Engineer: The target is a DUF6881 domain-containing protein from Alphaproteobacteria: MAEHSYIRVRWLHTSPDDPVDLWSELDADREEVRKVEIWSDGRVGYASIAGEVGGTCLGEVPVPALHEINLVPQFQAETITNADFEMCWIDAIRRD

The starting antibody Fv is: VH: EVQLVQSGAEVKKPGSSVKVSCKASGGSFRLLSISWVRQAPGQGLEWMGGIVPILGIINYAQKFQGRVTITADESTSTAYMELSSLRSEDTAVYYCARRPYIVNSRWSWGQGTLVTVSS VL: NFMLTQPHSVSESPGKTVTISCTRSSGSIRSYYVYWYQQRPGSAPTTVIYRSMYRPSGVPDRFSGSIDSSSNSASLTISGLKTEDEADYYCQSFERRKFYYVFGGGTKLTVL

This is the structural model for those sequences.
């Protein structure tokens, strides 16, 4: 009964307003339940059902299949492990 | 980078329908969420509804439920909003707005389409 | 459904500071980010604050956003007011996991 999946999306752009690296935990319906965003200057935001920090929020709709994301040249999406996500999450919280 | 270009102004009679188009260019239509917002003369902004084409997700504000239909055509990168049973109070500027929904991005707005409902 | 309530109008002199409130009727302001839009006559709205407190590139640093959990409200603050700031201002928010947005009623800012 695998309930959650973990993904990383790199976003190729030059705007300082938007993150360049997005790490997400998805439930069985592919709704975001935790998220870490990283900006090019090293700023980090994180979000969960319990709250949001650093301008990061959970999405309003499910995340599409990774192959759909990867059809857009500015995005590079991949599956990651629970352990990979947890390391990123712990690092984000500690920086707060 | 993605620009939204809306169809031109329309004059309609009460009881008829209007269908406004919103063509996305300069980027990927695939991962957009697209919302429709209207503004009657001298009035505020009202969210009418929106669509996430890749997921087939559509939602409408309760005020417009039953009169508004929002659709999208990925092959032409165009979203549509159709409002039926028009009344004089539907005279307004109708905007589309979009953002890439998998990233934390701001809305970008189309130029607006004036719809005038008069006899 | 929830509502966002703004004052209908505010006015202040050039060089002074104005604050426009946006009160959320249900759901915590801390849990749902507020976006602020400026609209000049005849133009589409533009974003001046996103995610309650962040300013897009190109927006003057005299624009700032804040939240207040005790009153369940967000605020847009404009310091060093200029005549070019005269516009309508709208707050916007949502509910998580719903594809649904609400605008405040709008505030007309007059710079006297």
């Amino acid at each position: 009964m695998a309930e959650h999946s973990y993904i990383r999306v790199r976003w190729l752009h030059t705007s300082p307003d938007d993150p360049v690296d997005l790490w997400s935990e998805l439930d069985a319906d592919r709704e975001e339940v935790r998220k870490v965003e990283i900006w090019s200057d090293g700023r980090v935001g994180y979000a969960s059902i319990a709250g949001e920090v650093g301008g990061t929020c959970l999405g309003e709709v499910p995340v599409p299949a990774l192959h759909e994301i990867n059809l857009v040249p500015q995005f590079q999406a991949e599956t990651i492990t629970n352990a990979d996500f947890e390391m990123c999450w712990i690092d984000a919280i500690r920086r707060d | 980078e993605v620009q939204l270009v809306q169809s031109g102004a329309e004059v309609k009679k009460p009881g008829s329908s209007v269908k406004v188009s919103c063509k996305a260019s300069g980027g990927s239509f695939r991962l957009l969420s697209i919302s429709w917002v209207r503004q009657a003369p001298g009035q505020g902004l009202e969210w009418m509804g929106g669509i996430v084409p890749i997921l087939g997700i559509i939602n409408y504000a309760q005020k417009f439920q039953g009169r508004v239909t929002i659709t999208a055509d990925e092959s032409t990168s165009t979203a549509y909003m159709e409002l039926s049973s028009l009344r004089s109070e539907d005279t307004a500027v109708y905007y589309c707005a979009r953002r890439p929904y998998i990233v934390n991005s701001r809305w970008s707005w189309g130029q607006g389409t004036l719809v005038t409902v008069s006899s | 459904n929830f509502m966002l309530t703004q004052p209908h109008s505010v006015s202040e002199s050039p060089g002074k500071t104005v604050t426009i409130s946006c009160t959320r009727s249900s759901g915590s302001i801390r849990s749902y980010y507020v976006y602020w839009y400026q609209q000049r006559p005849g133009s589409a709205p533009t974003t001046v604050i996103y995610r309650s407190m962040y300013r897009p590139s190109g927006v003057p640093d005299r624009f700032s956003g804040s939240i207040d959990s005790s009153s369940n409200s967000a605020s847009l603050t404009i310091s060093g007011l200029k005549t070019e700031d005269e516009a309508d201002y709208y707050c916007q928010s949502f509910e998580r996991r719903k594809f649904y947005y609400v605008f405040g009623g709008g505030t007309k800012l007059t710079v006297l």

Analyst: Every structure and binding effect here is a computational prediction, not a measurement.

Engineer: I number each chain sequentially, with H: and L: for the antibody and no prefix for the target. Take I to V at position H:54, N to H at H:104, S to R at L:31 and Y to N at L:32. H:I54 rests on P64 and E68; the others make little contact. Does this hurt binding?

Analyst: No, it is predicted to help, and becomes the current lead. H:V54 keeps that packing, H:H104 hydrogen-bonds to E60, and L:R31 forms a salt bridge with E52. This variant alone cannot show which matters.

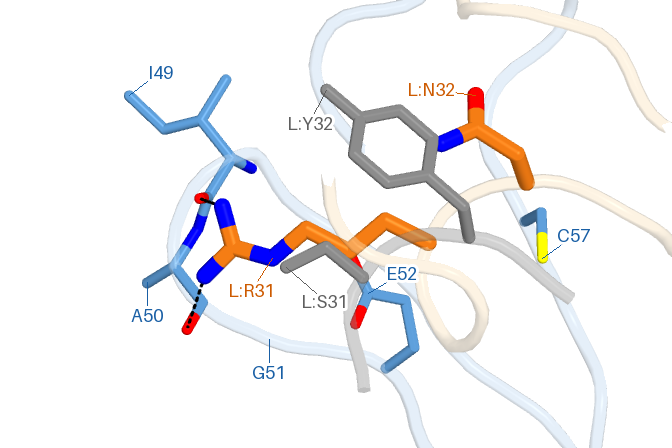
S to R at L:31 and Y to N at L:32 near E52 and C57, with old side chains gray, new ones orange and target residues blue. Only one of the repeated predictions is pictured each time, with dashes for its possible hydrogen bonds; the text goes by what most predictions agree on, which may be fewer bonds.

Engineer: Would S to D at position H:28, with R to T at L:97, bind better or worse? H:S28 touches V72; L:R97 pairs with D27 and contacts E31 and G59.

Analyst: Worse than the current lead, by prediction. H:D28 still touches V72, but L:T97 only grazes the target. Losing a long, positive side chain beside acidic residues is the likely cost.

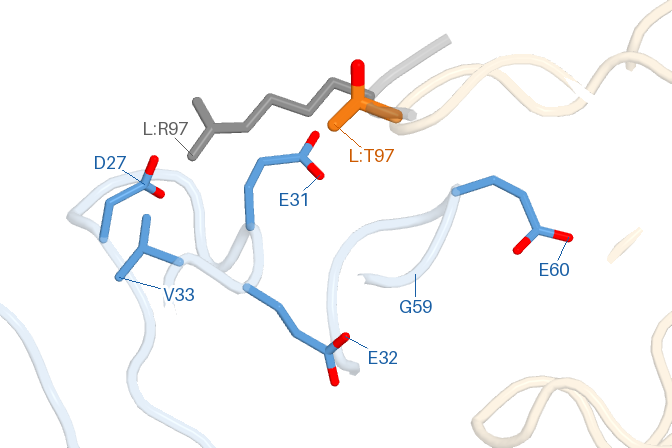
R to T at L:97, near D27, E31 and G59.

Engineer: Consider S to R at position H:105, R to S at L:31, Y to N at L:33 and Y to R at L:50. In order, the old residues graze W11, pair with E52, cover T56 and C57, and bond to D18. Is binding enhanced?

Analyst: No, predicted binding is essentially unaltered, so the current lead stays. The pose shifts, H:R105 pairs with E37 and L:R50 bonds to G55's backbone, perhaps offsetting the contacts lost at L:31 and L:33.

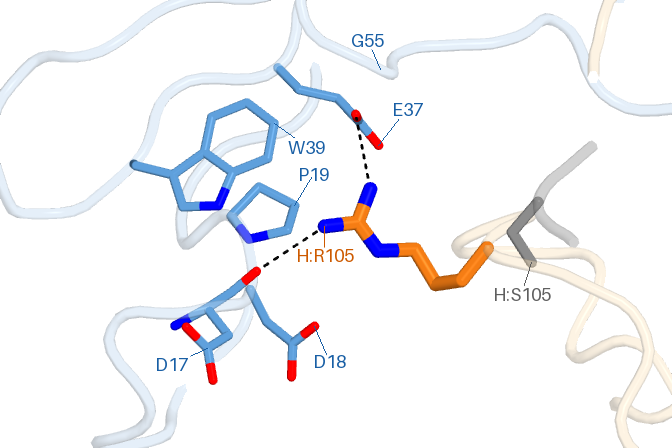
S to R at H:105, near E37 and W39, with the old binder overlaid on the new pose.

Engineer: L:F94 lies against E60, and L:R96 against I49 and L58. Would F to K at position L:94 and R to V at L:96 hurt the grip?

Analyst: No, it is expected to hold steady, though neither is kept. L:K94 still meets E60, while L:V96 loses contact, suggesting that arginine is dispensable.

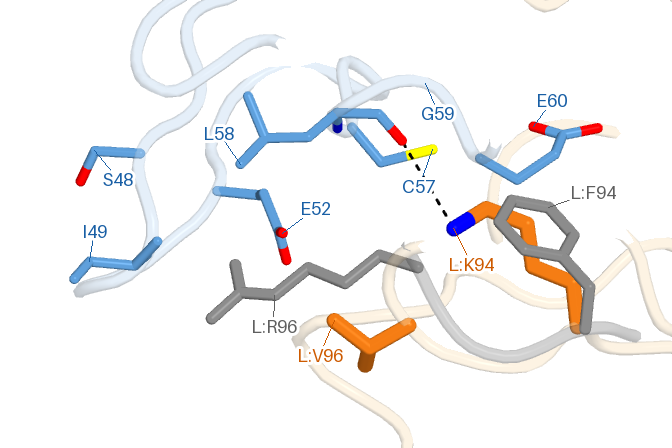
F to K at L:94 and R to V at L:96, near I49, L58 and E60.

Engineer: Suppose we take L to Y at position H:55, R to F at H:99, Y to R at H:101 and R to N at L:30. H:L55 and H:Y101 contact V61, P62 and P64, H:R99 pairs with E60, and L:R30 bonds to E52's backbone. An upgrade?

Analyst: No, a large predicted downgrade. No reliable pose emerges, so new contacts are unknown. Removing a salt bridge while putting charge against a nonpolar patch could be responsible.

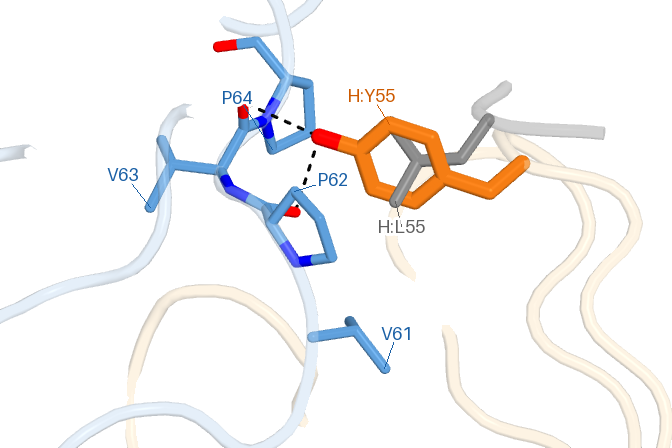
L to Y at H:55, with V61, P62 and P64.

Engineer: How would L to F at position H:31, Y to D at L:33, R to S at L:51 and R to Y at L:97 fare? H:L31 covers V72 and F75, L:Y33 covers T56 and C57, and the arginines pair with E37 and D27 respectively.

Analyst: Worse than the current lead, as modelled. H:F31 keeps its packing, but both salt bridges vanish and L:D33 sits near the like-charged E52. Together these probably suit the acidic surface poorly.

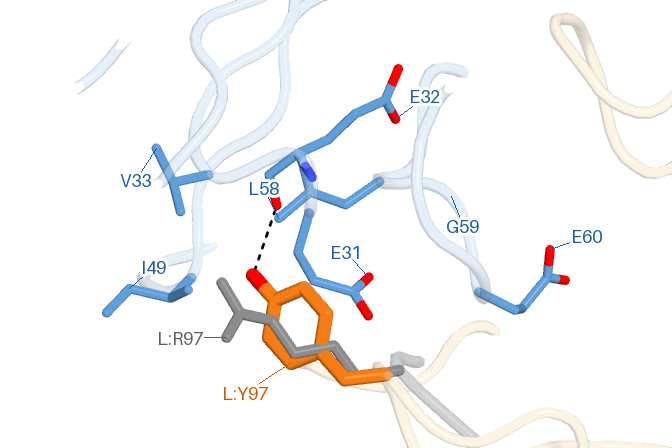
R to Y at L:97, near E31 and E32.

Engineer: H:I102 nestles against P64, I69 and F75, and H:H104 bonds to E60. Before I order I to V at position H:102 with H to E at H:104, does it hurt binding?

Analyst: No, the prediction is essentially neutral, and the current lead stays. The shorter H:V102 retains only P64, while H:E104 pairs with K35, possibly compensating.

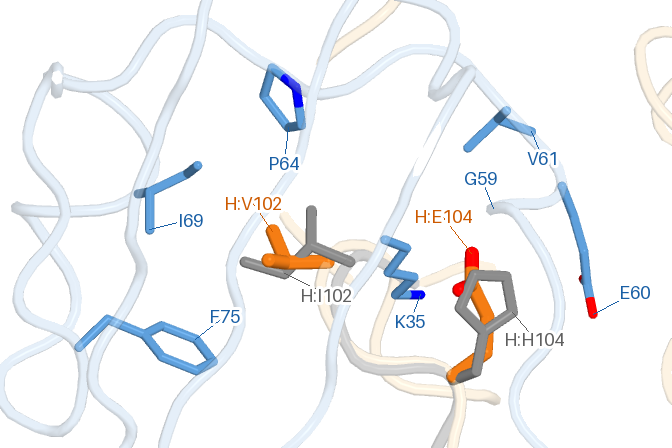
I to V at H:102 and H to E at H:104, near K35, E60 and P64.

Engineer: H:V103 contacts W11, L22 and F75; L:N32 grazes C57. Would V to I at position H:103 with N to T at L:32 bind better or worse?

Analyst: Worse, by prediction. L:T32 still grazes C57, and H:I103 keeps W11 and L22 but loses F75. The extra bulk may fit poorly, though an earlier neutral variant also loses that contact.

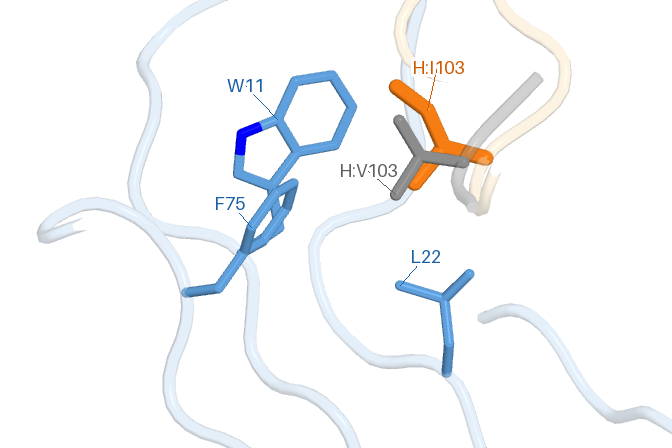
V to I at H:103, near W11, L22 and F75.

Engineer: H:P100 has no stable contact, and L:M53 only brushes G55. Is binding enhanced by P to I at position H:100 with M to I at L:53?

Analyst: Yes, predicted binding is enhanced, and this becomes the current lead. H:I100 reaches F75, while L:I53 makes no lasting contact. Added hydrophobic packing is a plausible reason, and removing proline may also relax the loop.

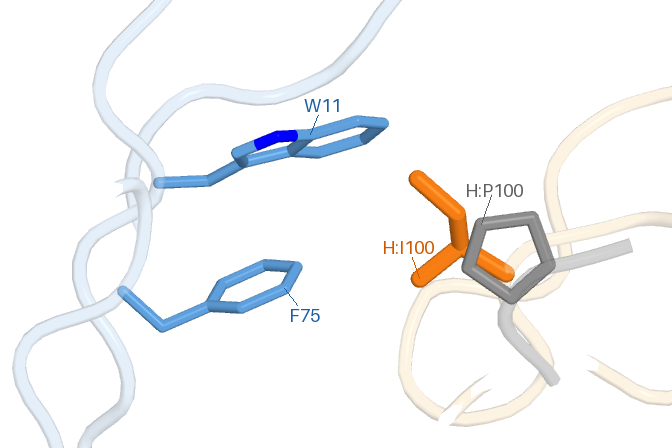
P to I at H:100, near W11 and F75.

Engineer: Would Y to W at position H:101 and S to H at L:57 weaken the grip? H:Y101 covers V61 and P64 and bonds to P62's backbone; L:S57 bonds to D17.

Analyst: No, computed binding holds steady, and neither is kept. H:W101 makes the same contacts, and L:H57 keeps a backbone bond to D17. Either aromatic ring seems to suit H:101.

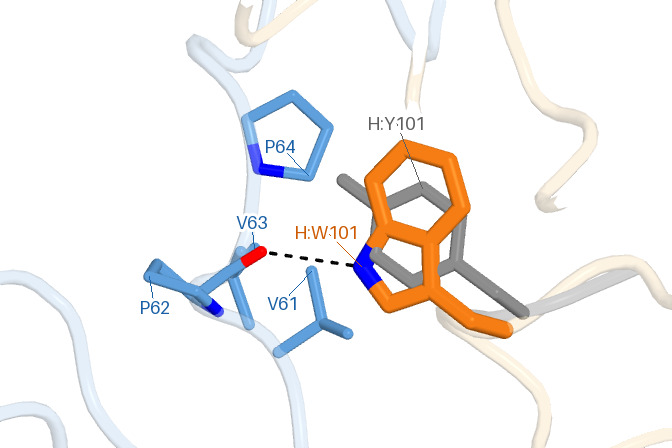
Y to W at H:101, near V61, P62 and P64.

Engineer: Suppose we revert H to N at position H:104, R to S at L:31, N to Y at L:32 and I to M at L:53. H:H104 bonds to E60, L:R31 contacts I49 and E52, and the others touch little. An upgrade?

Analyst: No, a predicted wash, so the current lead stays. H:N104 contacts C57 instead, and the rest hardly engage. Only H:V54 and H:I100 separate this variant from the start, suggesting they carry the earlier gains.

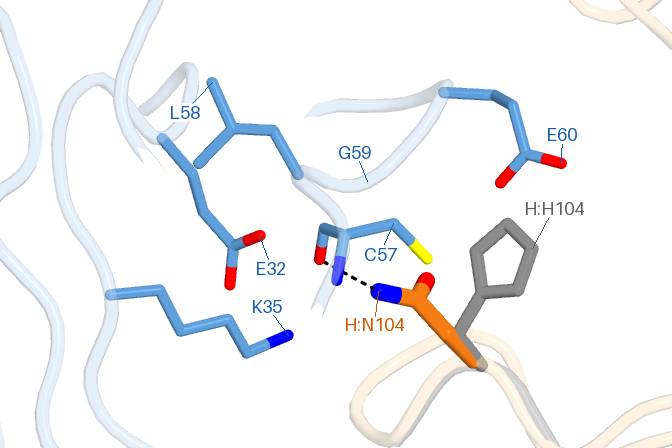
H to N at H:104, near C57 and E60.

Engineer: H:H104 and L:F94 both contact E60. How would H to R at position H:104 with F to R at L:94 fare?

Analyst: On par, as modelled, and neither is kept. L:R94 pairs with E60 and H:R104 with E32, but the latter also approaches the positive K35, which may cancel the benefit.

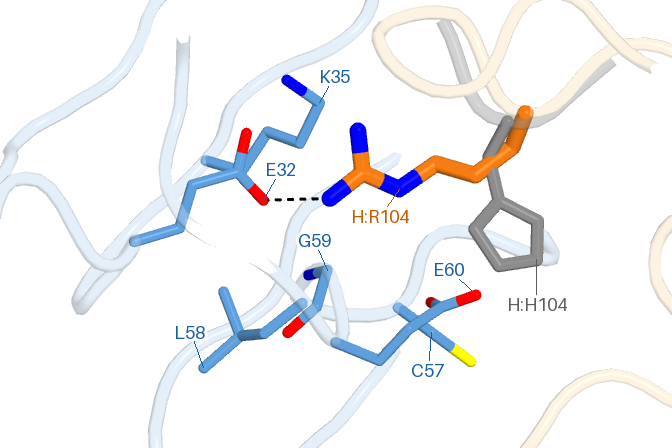
H to R at H:104, near E32, K35 and E60.

Engineer: L:Y50 contacts D17, and L:R96 leans on L58. Does Y to N at position L:50 with R to K at L:96 hurt binding?

Analyst: No, it is predicted to be neutral, leaving the current lead unchanged. L:N50 loses contact, while L:K96 keeps L58 and pairs with E52, perhaps an even trade.

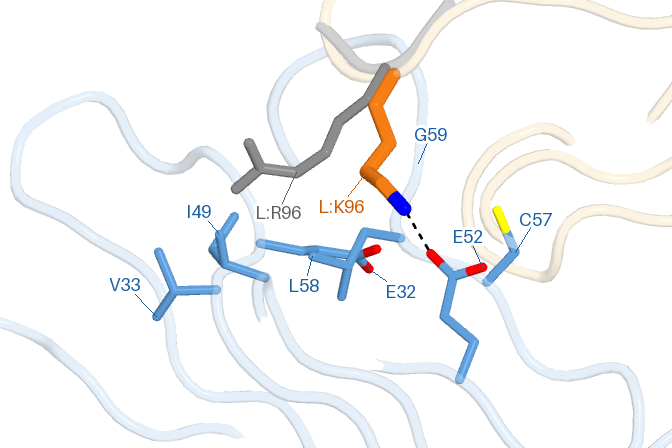
R to K at L:96, near E52 and L58.

Engineer: H:R106 pairs with D17, and L:R31 contacts I49 and E52. Would R to E at position H:106 with R to S at L:31 bind better or worse?

Analyst: Better, by prediction, making it the current lead. H:E106 has no stable contact, L:S31 bonds to E52, and L:Y50 and L:R51 form new bonds to D18 and D17. The same L:31 mutation appears in neutral variants, hinting that H:E106 helps indirectly, but nothing isolates it.

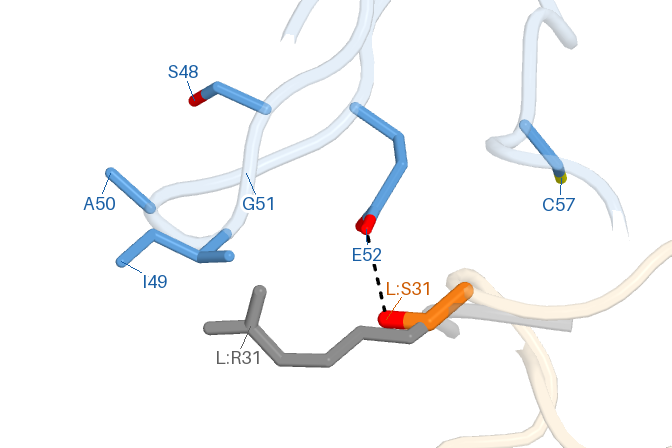
R to S at L:31, near I49 and E52.

Engineer: L:S31 bonds to E52, and L:K98 meets E60 backbone to backbone. Is binding enhanced by S to H at position L:31 with K to N at L:98?

Analyst: No, predicted binding is diminished. Both bonds persist, and the contacts offer no clear explanation. Losing a positive charge near an acidic surface may contribute.

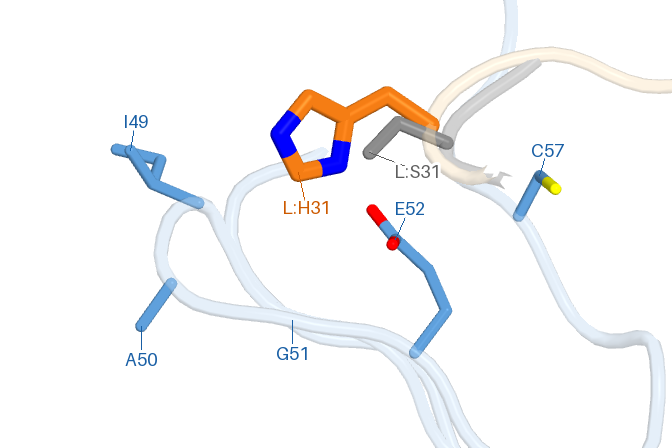
S to H at L:31, near I49 and E52.

Engineer: Which design comes out best overall?

Analyst: The current lead, predicted to bind far better than the start. It carries H:V54, H:I100, H:H104, H:E106, L:N32 and L:I53: VH: EVQLVQSGAEVKKPGSSVKVSCKASGGSFRLLSISWVRQAPGQGLEWMGGIVPVLGIINYAQKFQGRVTITADESTSTAYMELSSLRSEDTAVYYCARRIYIVHSEWSWGQGTLVTVSS VL: NFMLTQPHSVSESPGKTVTISCTRSSGSIRSNYVYWYQQRPGSAPTTVIYRSIYRPSGVPDRFSGSIDSSSNSASLTISGLKTEDEADYYCQSFERRKFYYVFGGGTKLTVL

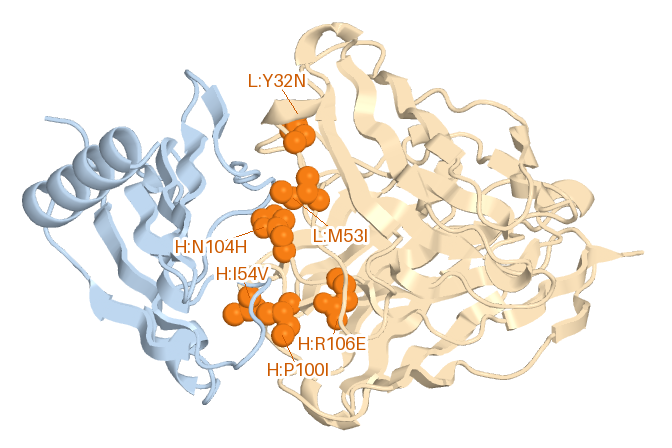
The final complex, with the target pale blue, the binder pale orange and side chains that differ from the start as orange spheres.

Engineer: What does this target want from a binder?

Analyst: The predictions favor nonpolar heavy-chain residues over W11, V61, P64, I69 and F75: aliphatic side chains at H:31, H:54, H:55, H:100 and H:102, an aromatic at H:101 and a compact valine at H:103. Around them, they favor arginines facing acids: H:R30 at E68, H:R99 at E60, L:R51 at E37 or D18, and L:R97 at D27.

H:104, L:50, L:94 and L:96 appear tolerant, and extra salt bridges do not reliably help. Because the mutations come in groups, the cautions are inferences: avoid stripping the arginines at H:99, L:51 and L:97, putting charge at H:101, enlarging H:103 or placing an acid beside E52.